User: The target is bacterial glycine cleavage system H protein: MASDNVRTDRRYTKDHEWAKQENDLVVIGITAFAVEQLGDITLVNLDVKPGDTITAGTAFGTIESVKTLSDLFAPVSGKIQRVNADLESRPELVNDDCYGKAWMIEVVPSDQGELGTLMDPDAYVELLKTAAH

The starting nanobody, numbered sequentially along its chain, is: QVQLVESGGGVVQPGRSLRLSCAASGFNPNGKKMGWYRQAPGKQRELVARIRLGSGYTNYADSVKGRFTISRDNSKNTMYLQMNSLKPEDTAVYYCAAILQLTHYMYEIHWGQGTQVTVSS

Expert: Every structure and binding outcome here is predicted rather than measured.

User: What happens with lysine in place of the binder's Leu100 and asparagine in place of Tyr105, both in CDR3?

Expert: The pair is predicted to be neutral, so the starting design remains the incumbent. Neither residue at 100 touches the target consistently. Asparagine gives up tyrosine's contacts with target Asp15 and His16, but keeps the backbone hydrogen bonds to Ser70 and Asp71 and meets Phe73, which may compensate. Binder Met106 also trades target Gln37 for Ser70.

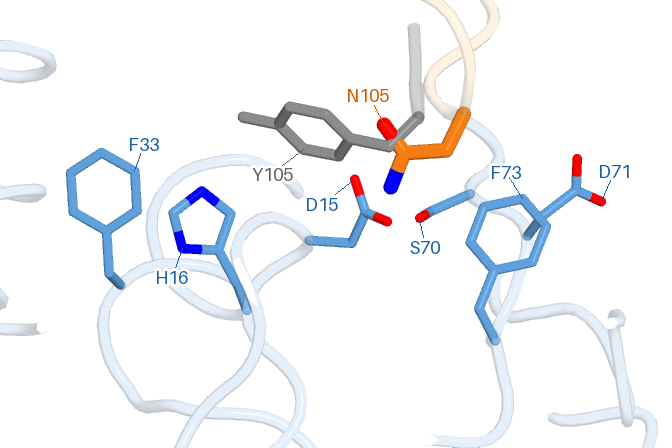
Asparagine (orange) replaces Tyr105 (gray) near target Asp15, His16, Ser70, Asp71 and Phe73 (blue). Dashes in these pictures mark polar contacts in a single prediction; a bond that most other predictions lack is treated as absent in the text.

User: And valine in place of Ile99, with leucine in place of His104?

Expert: The modelled interaction gets much weaker. In the incumbent's CDR3, Ile99 rests against target Leu69 and His104 hydrogen-bonds to target Asp15. Valine has less reach and leucine's side chain cannot form that bond, but the candidate has no reliable placement, and neither substitution can be singled out.

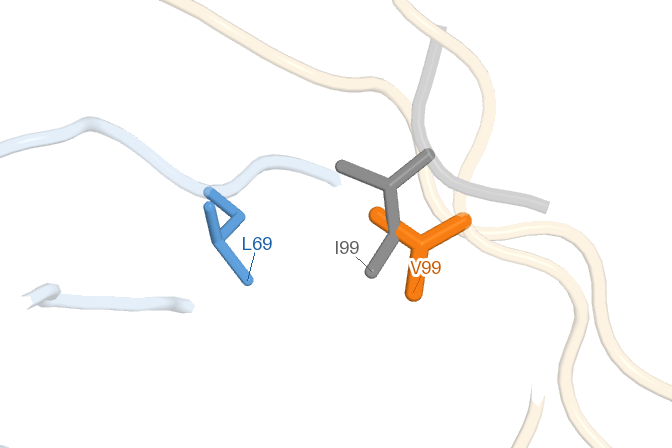
Valine replaces Ile99 beside target Leu69.

User: What about alanine in place of Tyr107?

Expert: This is predicted to impair binding. Tyr107, in CDR3, pairs its backbone with target Leu69, lies against Leu69 and Asp71 on that strand, and hydrogen-bonds to Asp71. The candidate's position is uncertain, but losing the ring and hydroxyl plausibly costs both packing and polar contact.

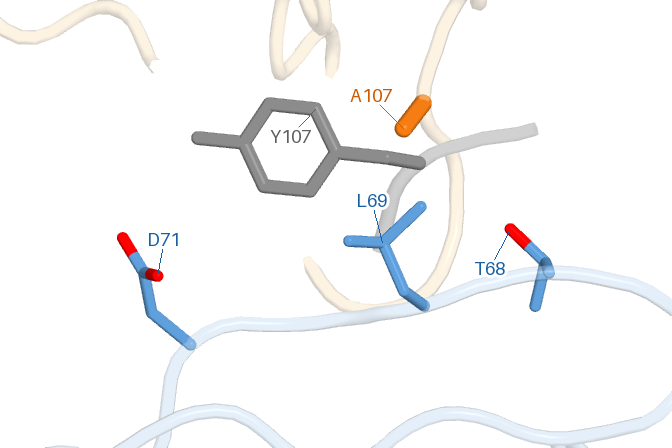
Alanine replaces Tyr107 near target Thr68, Leu69 and Asp71.

User: How about tryptophan in place of Arg50 and tyrosine in place of Asn59, in CDR2?

Expert: The predicted effect is strongly negative, and no dependable complex emerges. Arg50 forms a salt bridge with target Glu64 and a hydrogen bond to Thr62, while Asn59 hydrogen-bonds to target Asp47. Two bulky aromatics probably disrupt this polar network, though their separate effects are unknown.

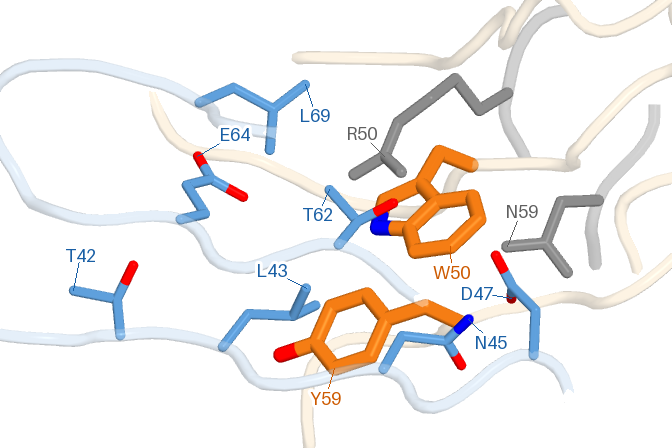
Tryptophan and tyrosine replace Arg50 and Asn59 near target Asp47, Thr62 and Glu64.

User: And histidine in place of Arg50, with tyrosine in place of Glu108?

Expert: These are predicted to diminish binding sharply, leaving the docking unresolved. Histidine is shorter than arginine and mostly uncharged, so it is probably a poor partner for target Glu64. Glu108, in CDR3, only grazes target Lys67, but its replacement could also contribute.

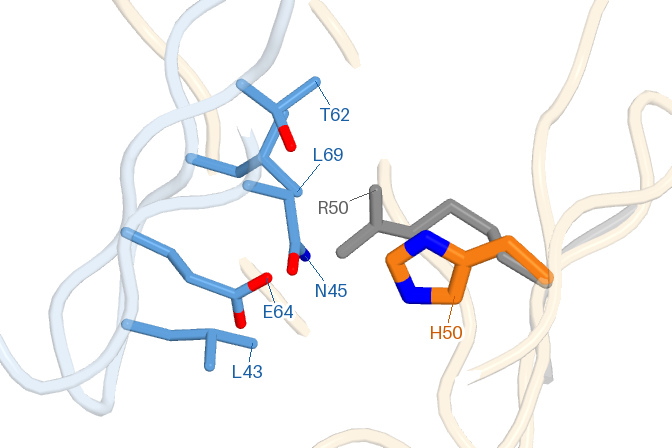
Histidine replaces Arg50 near target Thr62 and Glu64, laid onto the incumbent's pose.

User: What does glutamate in place of Tyr107 do?

Expert: It is predicted to be deleterious. Without a trustworthy structure, the explanation is an inference: it removes the ring covering target Leu69 and would bring a negative charge near Asp71.

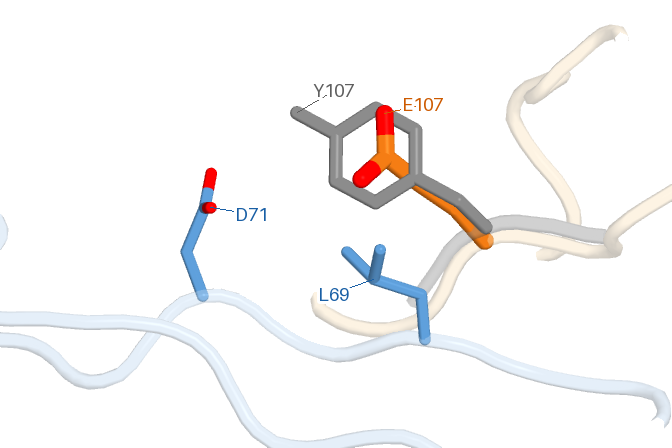
Glutamate replaces Tyr107 beside target Leu69 and Asp71.

User: What about valine in place of Ile109?

Expert: The modelled interaction becomes far weaker. This CDR3 isoleucine nestles among target Glu64, Lys67, Thr68 and Leu69, pairing its backbone with Lys67. Valine is just one carbon smaller, yet the binder no longer settles convincingly, which suggests that a close fit matters here.

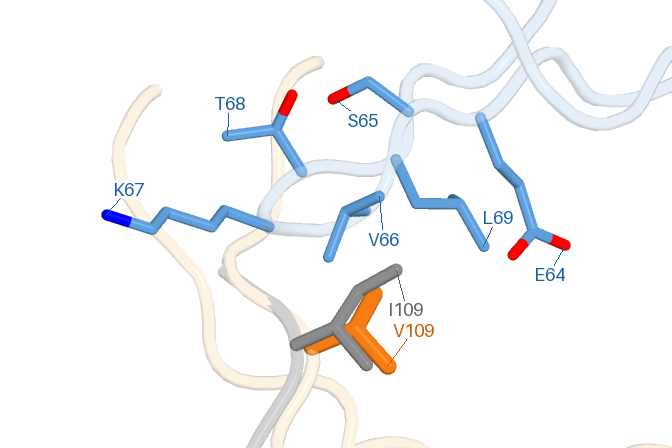
Valine replaces Ile109 beside the target stretch from Glu64 to Leu69.

User: And tyrosine in place of Met106, with aspartate in place of Tyr107?

Expert: Together they are predicted to impair binding severely. Flexible Met106, in CDR3, fits against target Gln37, Leu38 and Thr68, where a rigid ring might crowd. Aspartate would lose Tyr107's packing and could repel target Asp71. The candidate's arrangement is unclear, and either substitution could be responsible.

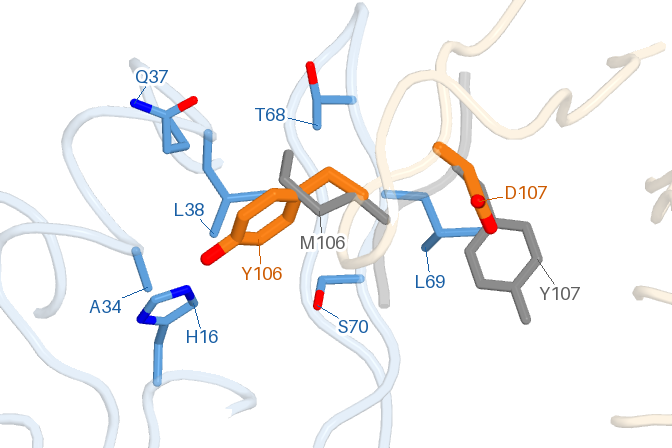
Tyrosine and aspartate replace Met106 and Tyr107 near target Gln37, Leu38, Thr68 and Leu69.

User: How about glutamate in place of Lys33 and arginine in place of Tyr107?

Expert: The predicted effect is negative. Lys33, in CDR1, forms a salt bridge with target Asp71, which glutamate would tend to repel. Arginine could in principle pair with Asp71 instead, at the cost of the aromatic ring, but no credible complex supports that exchange.

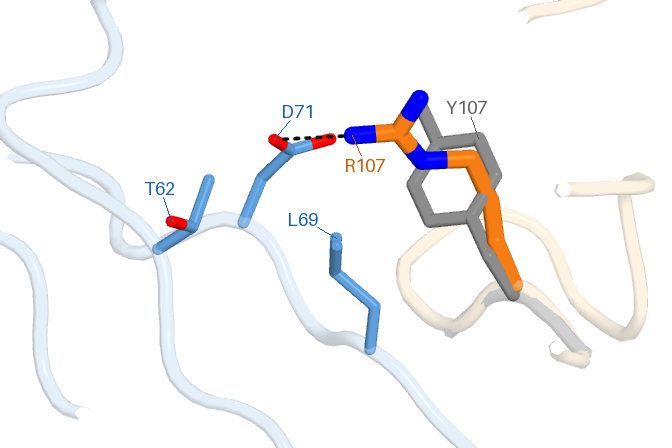
Arginine replaces Tyr107 near target Thr62, Leu69 and Asp71.

User: What about serine in place of Tyr57 and glutamate in place of Leu100?

Expert: This pair is predicted to improve binding, and the candidate becomes the incumbent. Neither position, in CDR2 and CDR3 respectively, holds a lasting contact with the target before or after. The contacts therefore do not explain the gain, and neither substitution can take the credit alone.

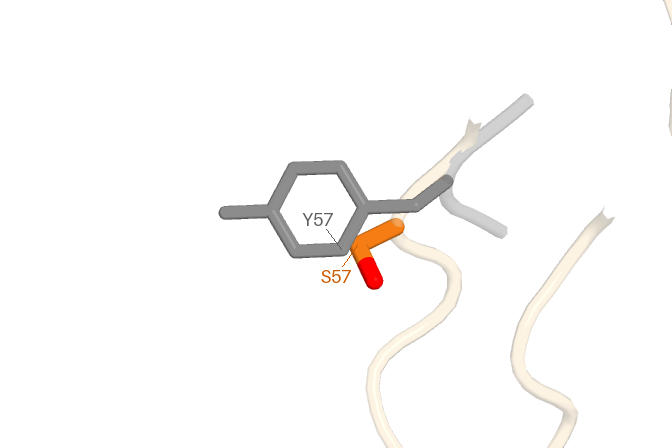
Serine replaces Tyr57, with no target residue close enough to show.

User: On that background, what does leucine in place of Tyr107 do?

Expert: It is predicted to be highly deleterious, with no clear binding geometry. The incumbent's tyrosine still covers target Leu69 and hydrogen-bonds to Asp71. Leucine has neither the flat ring nor the hydroxyl, so hydrophobicity alone appears insufficient.

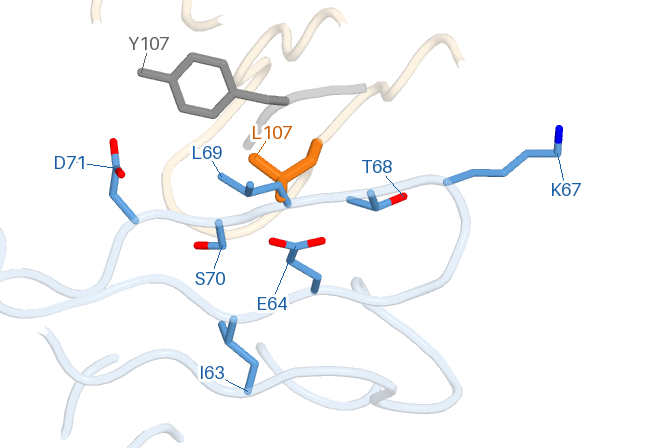
Leucine replaces Tyr107 near target Leu69, Ser70 and Asp71, laid onto the incumbent's pose.

User: And isoleucine in place of Lys33, with phenylalanine in place of Tyr105?

Expert: The modelled interaction is about as strong as before, so the incumbent stays. Isoleucine loses the salt bridge to target Asp71, but binder Arg52 takes it up, possibly offsetting the loss. Phenylalanine keeps the packing against target His16 and the backbone hydrogen bond to Ser70, and also touches Gln37.

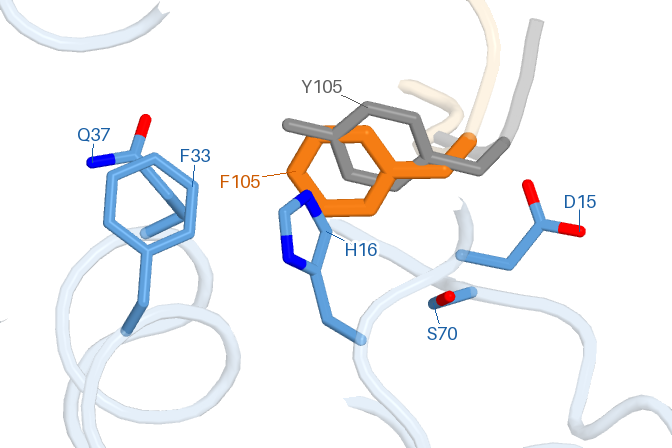
Phenylalanine replaces Tyr105 near target His16, Gln37 and Ser70.

User: What about methionine in place of Ile99?

Expert: The predicted effect is positive, and methionine is carried forward. Both side chains lean on target Leu69, so there is no new partner. The longer, more flexible methionine may simply fit that hydrophobic surface better.

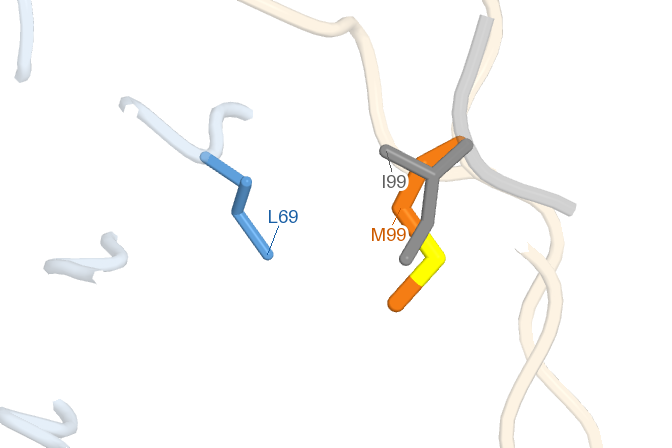
Methionine replaces Ile99 beside target Leu69.

User: How about glutamate in place of Ile109?

Expert: The modelled interaction weakens greatly, so the incumbent keeps its isoleucine, still lodged against target Glu64, Lys67, Thr68 and Leu69. The candidate cannot be placed with confidence, but glutamate would probably lose that snug nonpolar fit and put a like charge beside Glu64.

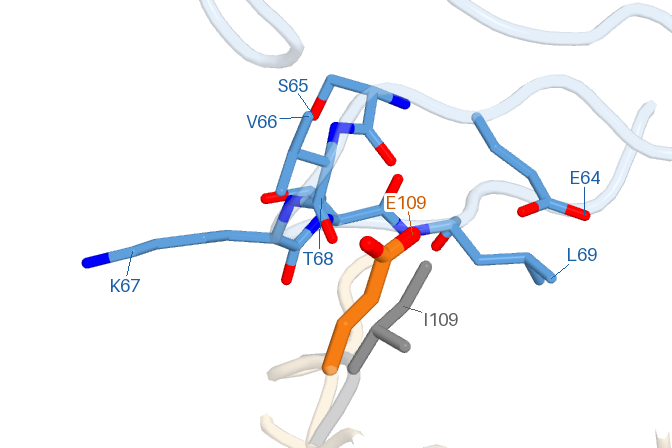
Glutamate replaces Ile109 near target Glu64, Lys67, Thr68 and Leu69, laid onto the incumbent's pose.

User: And isoleucine in place of Gly31?

Expert: This is predicted to boost binding, making the candidate the incumbent. Neither residue at this CDR1 position engages the target steadily, so the contacts offer no explanation. Replacing glycine might restrict the loop's motion, but that is conjecture.

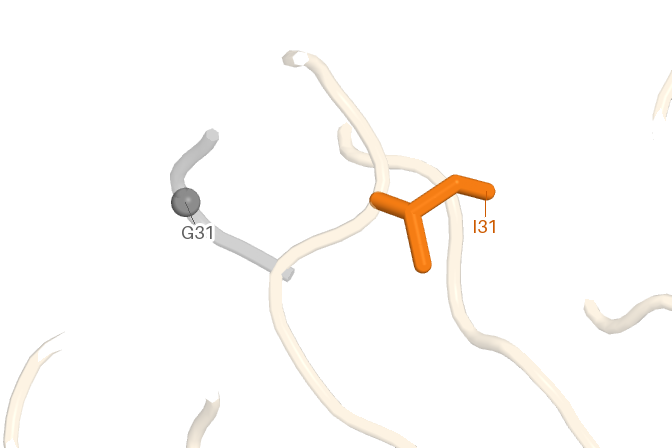
Isoleucine replaces Gly31, with the earlier binder laid onto the new pose and no target residue close enough to show.

User: Which design comes out best overall?

Expert: It is the one carrying Ile31, Ser57, Met99 and Glu100. Its modelled interaction is far stronger than the starting design's, and its interface is confidently predicted. Its sequence is: QVQLVESGGGVVQPGRSLRLSCAASGFNPNIKKMGWYRQAPGKQRELVARIRLGSGSTNYADSVKGRFTISRDNSKNTMYLQMNSLKPEDTAVYYCAAMEQLTHYMYEIHWGQGTQVTVSS

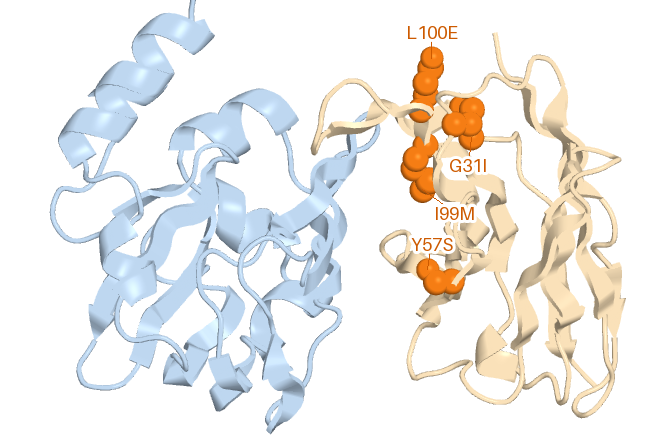
The final complex shows the target in pale blue and the binder in pale orange, with side chains that differ from the start as orange spheres.

User: What does this target want from a binder?

Expert: The predictions favor a CDR3 that pairs its backbone with the target stretch from Lys67 to Asp71 and surrounds target Leu69 with well-fitting side chains. The clearest preferences are tyrosine at binder position 107, offering a ring to Leu69 and a hydrogen bond to Asp71, and isoleucine at 109. Methionine is preferred to isoleucine at 99.

They also favor keeping binder Arg50 opposite target Glu64 and Thr62, Asn59 opposite Asp47, His104 near Asp15, and Met106 against Gln37 and Thr68, although that evidence comes only from paired substitutions. Binder position 105 looks more tolerant, accepting asparagine or phenylalanine in the pairs tried, and Lys33 may be dispensable when Arg52 reaches target Asp71. Ile31 and the combination of Ser57 and Glu100 are predicted to help without steady target contacts.

The predictions argue against small, aliphatic or charged replacements for binder Tyr107, a shorter or acidic side chain at 109, and aromatic residues in place of Arg50.